Q: A tryptophan on one helix marks this site on an antibiotic biosynthesis monooxygenase from Actinomycetota. The binder is a nanobody, numbered sequentially along its chain.

Target: MSEQGGPLFLVVTIKPRPDKRAEAEAQLQSMRRHTLEEPGCVFMHLVQPEDDPDNWVMLEMFRSRAAWNEHMRQPYNTEGNKILEDLLREPSDLRFLTEK

Starting binder: QVQLVESGGGPVEAGGSLRLSCAASGRTSYIRNIAWFRQAPGKEREFLSVLYVLLDETSIADSVKGRFTMSRDPAKITVYLQMNGLKPEDTAVYYCAAAHVFAVDGVGDPKEYDDWGQGTQVTVSS

Predicted complex (target, then binder):
């Protein structure tokens, strides 16, 4: 196998600016809706910690690293990430996880 | 904030080789693209190469393709620029730069980069 096989999971921490929360949510849900149409995307859930409403989490699963690489190249993702730059307090933190 | 430090520059004879290093520190997990640029006296910054960190892929400018290659240390956030067949016109200050937003278009535009190193001088003598 020339690439890492098996499913790829991500926990993405998202920190919206207080005055941009509605815009950030709308942008993220738009990107999520497009991503869910990708054959390689298994799930994406935009969630909020019950005890920390200022930060959000996107829980993601892709069928493989290659599927996630394909996702990263999509125009709605690259364009969406540029829009998000102005809506977030800091860049998103991506944590890659592999299934035990 | 990401701090970038270039090293490995210096004088070299024409036809020679140098390997430049760029060590990243600070919030390195935010880095999406790392690029090499150079600036000769009186000229604008010229794009040389980019590493798409999240994809582990590189691209190199046509003007230096075949002579320069970019690579990284898989254990660290350190990227390299291997420069072979050096010519006097390669004389410049070489910079590394990092962007916090992933992009595949416009990567040759210095405005797309958020953090810059101080540069390392390469001087190619005939």

Where do they meet?

A: The binder's CDR1 lies along the target's E90–S92 loop, CDR2 sits by the target's W68, and CDR3 covers its helical surface from M72 to E85. All structures and binding effects here are computed, not measured.

Q: The first round makes Y30G and R32T in the binder's CDR1. Y30 hydrogen-bonds to the target's E90 and rests on P91, while R32 bonds to the backbone of S92. How would binding shift?

A: It would likely weaken greatly, with no reliable placement. Both replacements probably lack the reach to hold that loop.

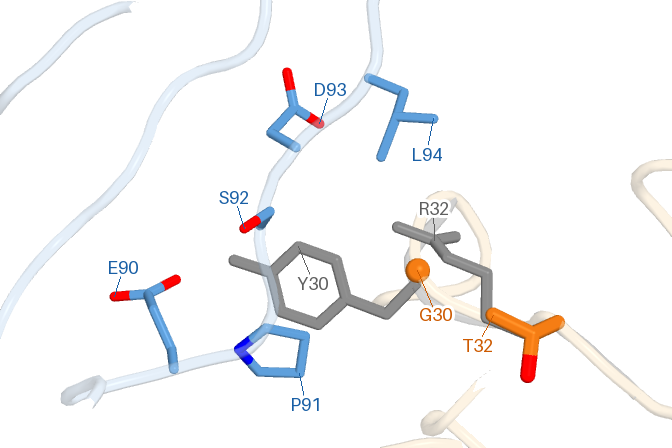
Y30G and R32T overlaid on the earlier pose near E90, P91 and S92, with old side chains gray, new ones orange and target residues blue. Here and below, any dashes link polar atoms that lie close in one sampled model; the text follows the consensus of the predictions, so the two can differ.

Q: CDR2's E57 forms a salt bridge with the target's R73, and CDR3's F102 lies against M72 and T78. Are E57D and F102L bad news?

A: Yes, predicted binding falls sharply and the pose is uncertain. Both keep their general chemistry but shrink, so size may matter.

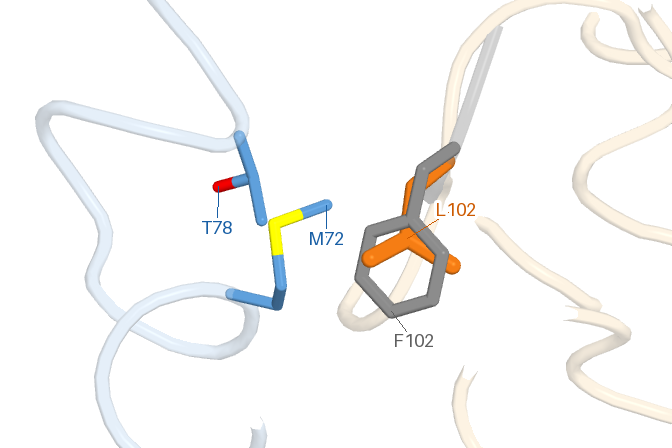
F102L beside the target's M72 and T78.

Q: In CDR2, L54 touches the target's W68 and F96, and L55 touches N69, M72 and R73. Do L54I and L55T improve on the running best?

A: No, computed binding declines steeply, without a dependable pose. Branching next to the backbone may fit this surface poorly.

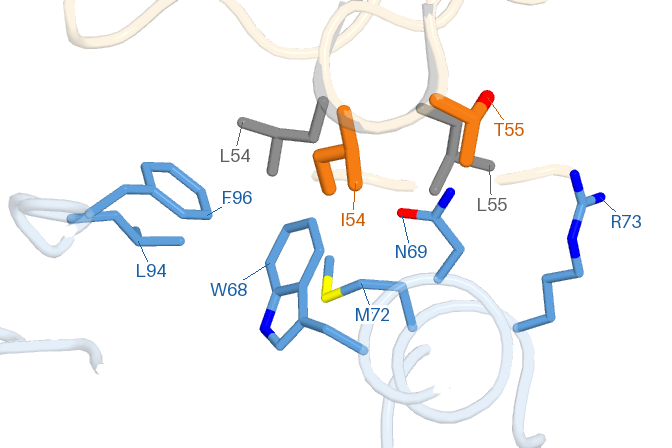
L54I and L55T overlaid on the earlier pose near W68, M72 and F96.

Q: Y30 contacts the target's E90 and P91, while CDR3's A103 grazes K82. Is Y30W with A103I an upgrade?

A: Yes, a predicted upgrade, and both carry forward. W30 gives up the hydrogen bond but lies against E90 and P91, and I103 meets K82. Broader nonpolar contact probably helps, though neither change can be credited alone.

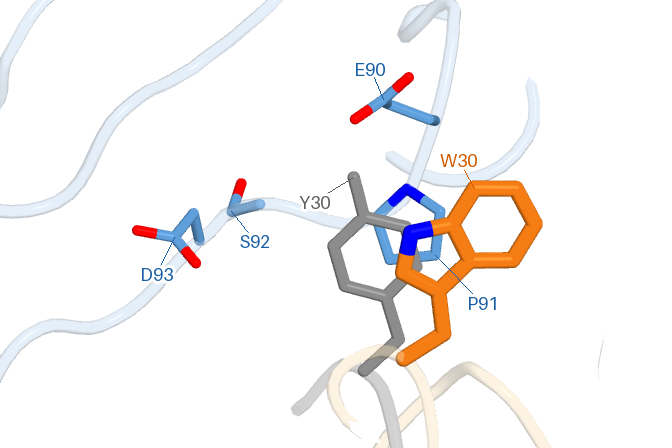
Y30W beside the target's E90 and P91.

Q: W30 now covers the target's E90 and P91, and L54 still meets W68 and F96. Do W30K and L54T push affinity up or down?

A: Far down in the prediction, with no trustworthy pose. Lysine might seem to suit E90, but the pair probably sacrifices too much hydrophobic surface.

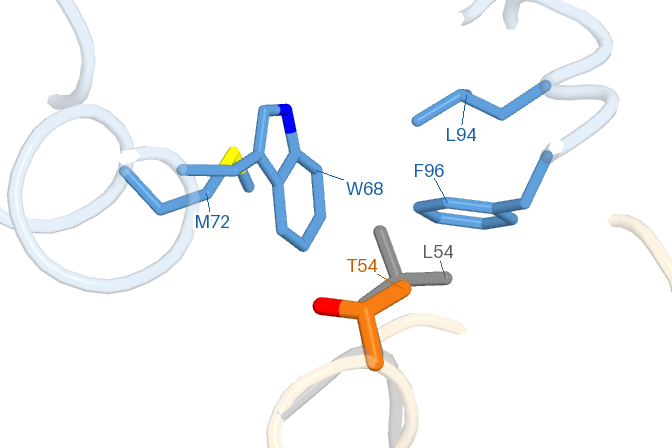
L54T overlaid on the earlier pose near W68 and F96.

Q: F102 sits on the target's M72 and T78, and I103 on K82. What would F102G and I103P do?

A: Binding would likely weaken drastically, and no clear pose emerges. Glycine removes the ring, and proline may distort CDR3.

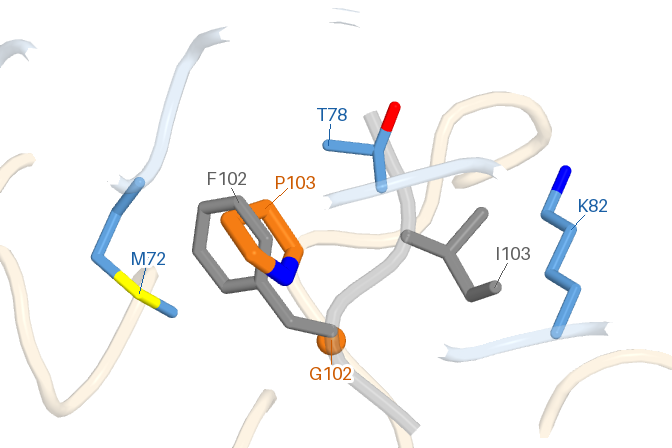
F102G and I103P near the target's M72, T78 and K82.

Q: R32 bonds to the target's S92 backbone, and I103 leans on K82. Are R32S and I103T bad news?

A: Yes, predicted binding drops. S32 makes no lasting contact, and T103 only brushes T78 and K82. The binder's L55 picks up R73, but L54 loses F96. The smaller side chains probably leave gaps.

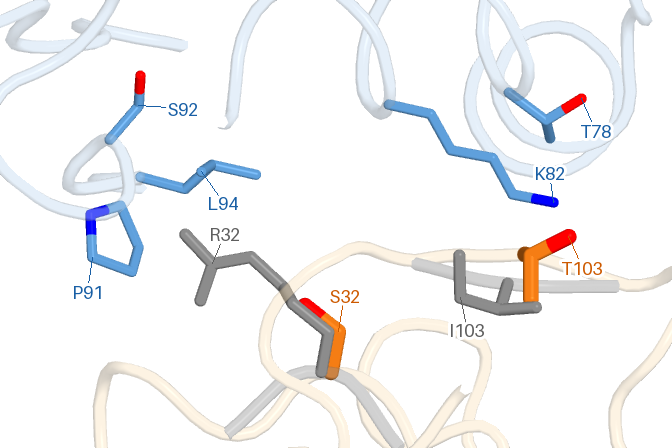
R32S and I103T near the target's K82 and S92.

Q: In the running best, L55 touches the target's W68, N69 and M72, and F102 touches M72 and T78. Do L55V and F102W improve binding?

A: No, modelled binding declines severely and the placement is unreliable. Valine may fall short, or tryptophan may crowd the helix.

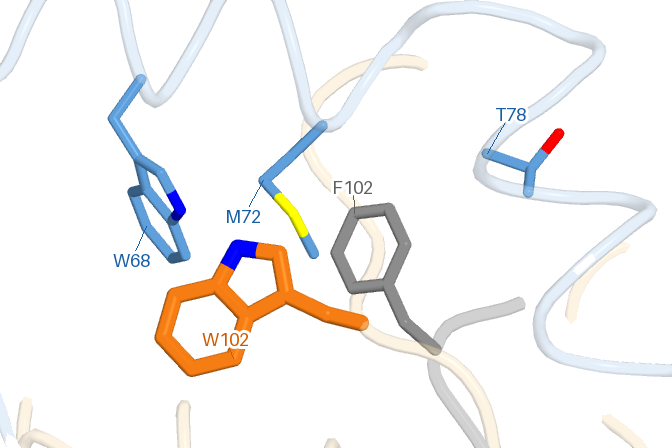
F102W near the target's W68, M72 and T78.

Q: L55 has those same contacts, and CDR3's E112 pairs with the target's K82. Is L55E with E112R an upgrade?

A: No, a major predicted downgrade, without a credible pose. Plausibly, glutamate is costly to bury and arginine repels K82.

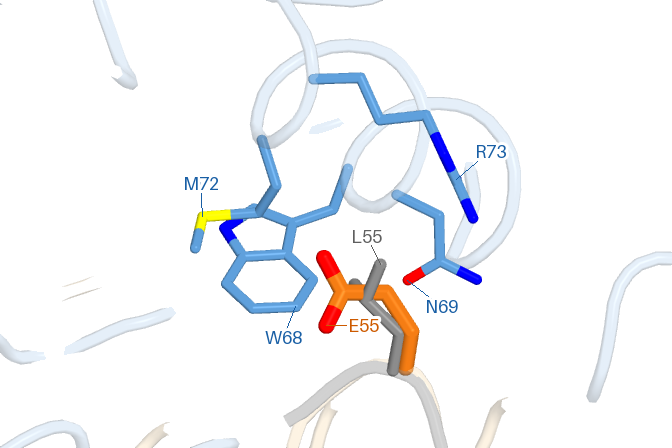
L55E overlaid on the earlier pose near W68, N69 and M72.

Q: L54 contacts the target's W68 and F96, and E57 bridges to R73. Which way do L54N and E57D push affinity?

A: Steeply down, as computed, leaving the pose unresolved. An amide probably suits the aromatic patch poorly, and aspartate may not reach R73.

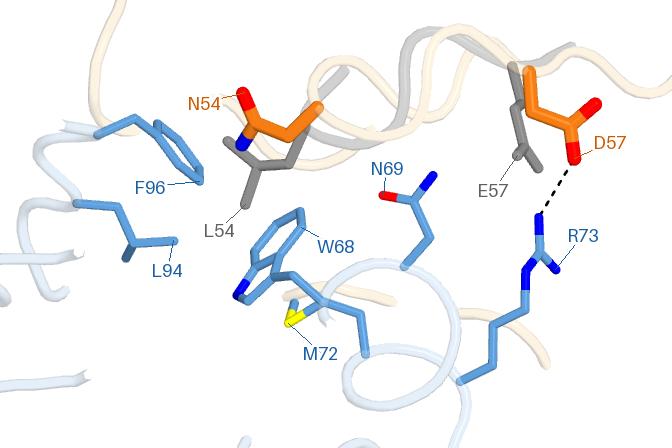
L54N and E57D near the target's W68, R73 and F96.

Q: CDR1's R27 skims the target's E90, and L55 rests on W68, N69 and M72. How would R27K and L55N shift binding?

A: It would likely weaken a great deal, with no settled pose. Lysine keeps the charge, so losing leucine is the likelier cause, though unproven.

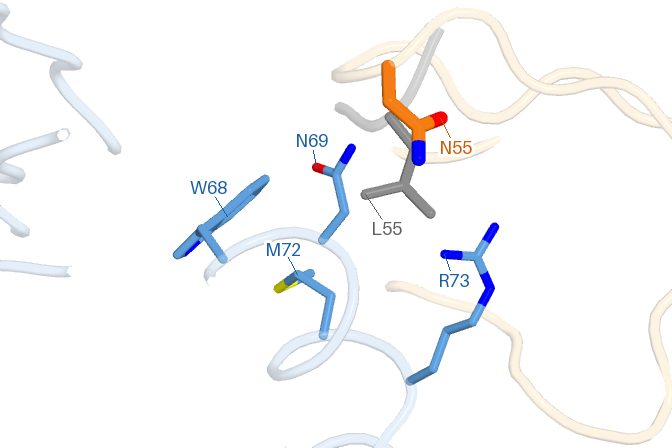
L55N overlaid on the earlier pose near W68, N69 and M72.

Q: L55 sits as before, and CDR3's V101 nestles against the target's N81, K82 and E85. Are L55F and V101W bad news?

A: Yes, predicted binding is far poorer, and the binder shifts. F55 moves to the target's M1 and F96, while W101 finds no stable partner. The binder's W30 and H100 reach E85 and F102 reaches L94, but the L54–W68, E57–R73 and H100–P91 contacts vanish. The rings may be too bulky for the original fit.

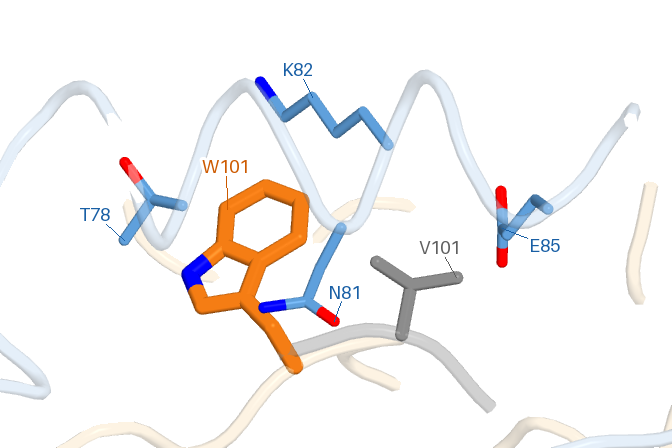
V101W near the target's N81, K82 and E85.

Q: L54 touches the target's W68 and F96, while CDR3's D114 sits near the similarly charged E85. Do L54Y and D114H improve on the running best?

A: Yes, computed binding improves, and both are kept. Y54 spans W68, L94 and F96, H114 touches and hydrogen-bonds to E85, and the binder's F102 gains R73. Wider hydrophobic coverage and relief of repulsion could each contribute.

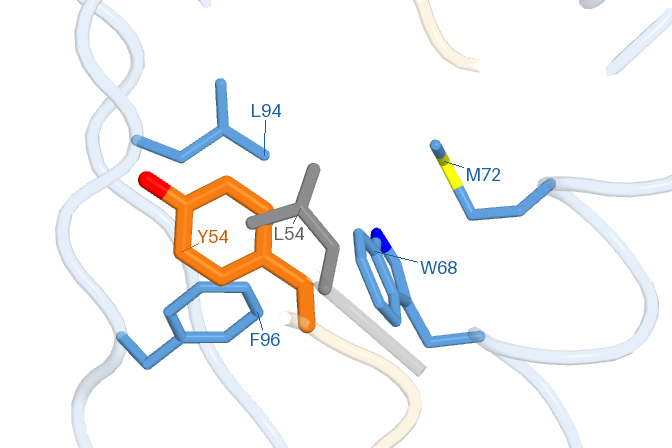
L54Y among the target's W68, L94 and F96.

Q: L55 still meets the target's W68, N69 and M72, and E112 pairs with K82. Is L55N with E112F an upgrade?

A: No, a large predicted downgrade, with the pose in doubt. Losing both leucine's fit and a salt bridge could explain it.

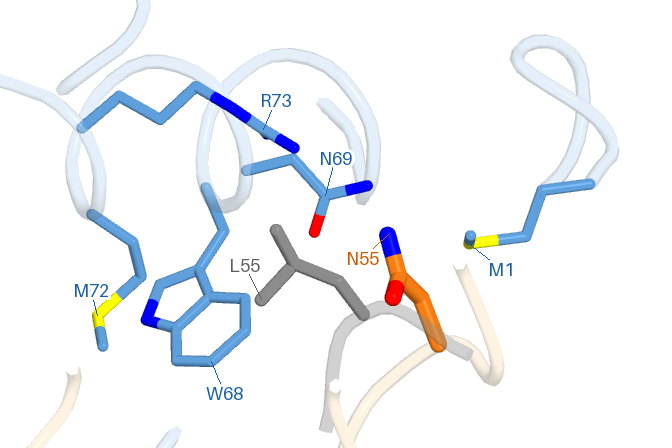
L55N overlaid on the earlier pose near W68, N69 and M72.

Q: R27 now forms a salt bridge with the target's E90, and R32 makes hydrogen bonds to S92, including its backbone. Do R27Y and R32Q push affinity up or down?

A: Down, the prediction says. Y27 holds no steady partner, and Q32 just grazes M72 and L94. The binder's S29 gains a bond to D93, but H114 packs less against E85. The arginines' reach and charge are probably missed.

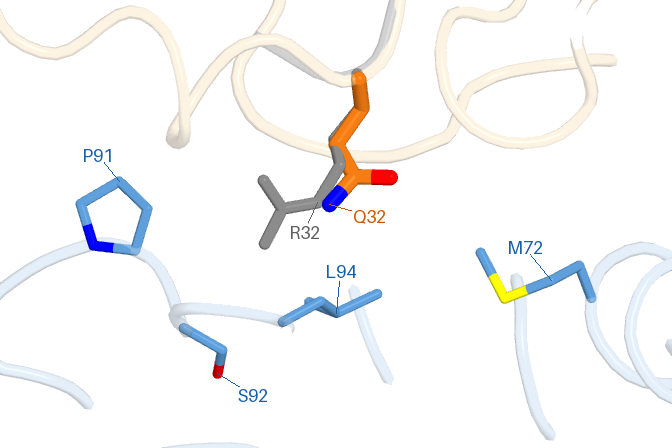
R32Q near the target's M72, S92 and L94.

Q: CDR1's S29 lightly touches the target's D93, as CDR3's V104 does R73. How would S29N and V104I shift binding?

A: It would probably strengthen, and both join the running best. N29 hydrogen-bonds to D93, and I104 settles against R73 as the binder's F102 lets go of it. A little extra length may close both gaps.

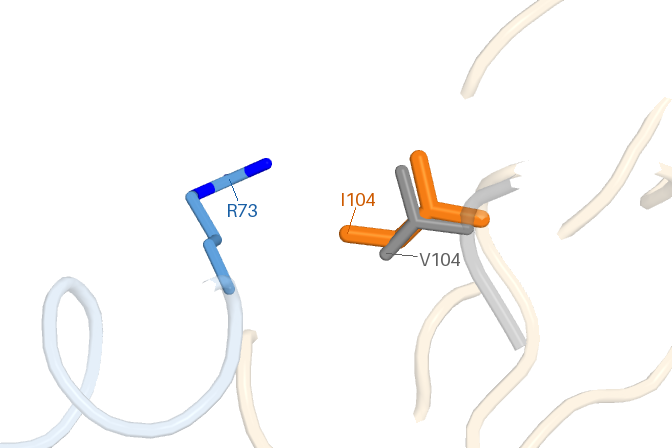
V104I beside the target's R73.

Q: R27 pairs with the target's E90, and N29 bonds to D93. Are R27Y and N29D bad news?

A: Yes, expected binding falls heavily. Y27 again lacks a partner, D29 puts negative charge beside D93, and the binder's R32 loses a bond to S92. Repulsion probably compounds the lost salt bridge.

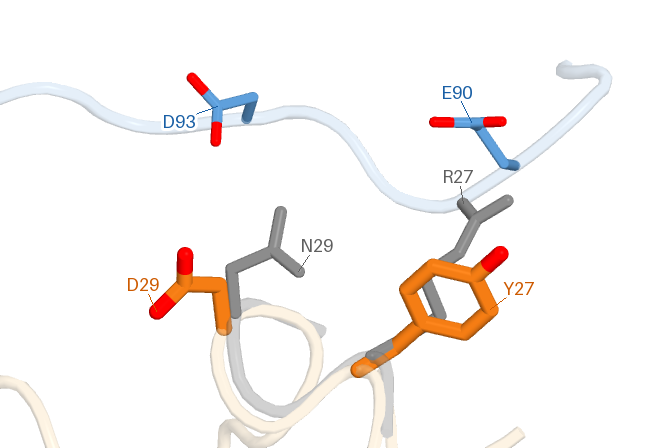
N29D and R27Y near the target's E90 and D93.

Q: With N29 bonded to the target's D93 and E57 paired with R73, do N29D and E57L improve binding?

A: No, predicted binding declines sharply, with no dependable pose. The pair probably adds a repulsion while removing an attraction.

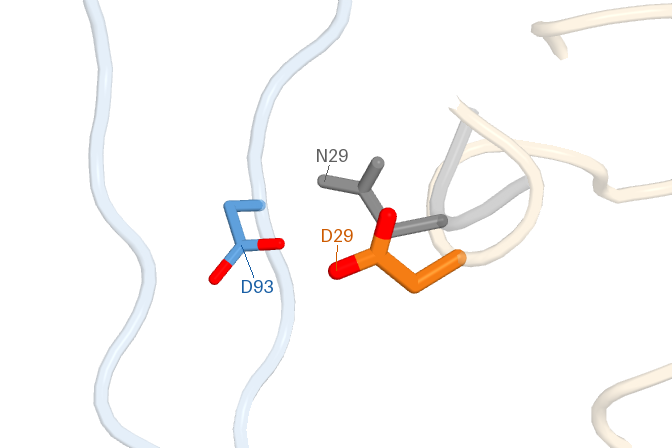
N29D overlaid on the earlier pose near D93.

Q: Which design comes out best overall?

A: The one carrying S29N, Y30W, L54Y, A103I, V104I and D114H. It has a confidently modelled interface and is predicted to bind far better than the start.

Final binder: QVQLVESGGGPVEAGGSLRLSCAASGRTNWIRNIAWFRQAPGKEREFLSVLYVYLDETSIADSVKGRFTMSRDPAKITVYLQMNGLKPEDTAVYYCAAAHVFIIDGVGDPKEYHDWGQGTQVTVSS

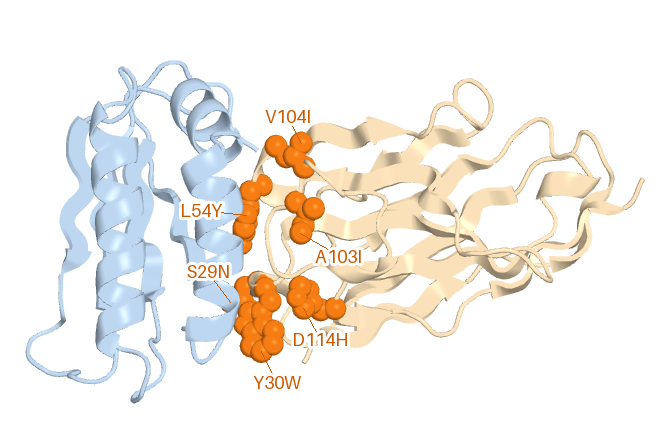
The final complex, with the target pale blue, the binder pale orange and the changed side chains as orange spheres.

Q: What does this target want from a binder?

A: The predictions favor a closely fitted hydrophobic center. That means an aromatic at binder position 54 over the target's W68, L94 and F96, leucine at 55 on N69 and M72, and phenylalanine at 102 on M72 and T78. Compact V101 suits N81, K82 and E85, I104 suits R73, and W30 and H100 cover P91.

Around that center, they favor complementary polar groups: the binder's R27 for E90, N29 for D93, R32 for S92, E57 for R73 and H114 for E85.

They disfavor acids beside the target's D93 or E85, shortening binder positions 32 or 57, and replacing L55 or F102, whether with larger or smaller residues. Because every change comes paired with another, each single-position preference remains an inference.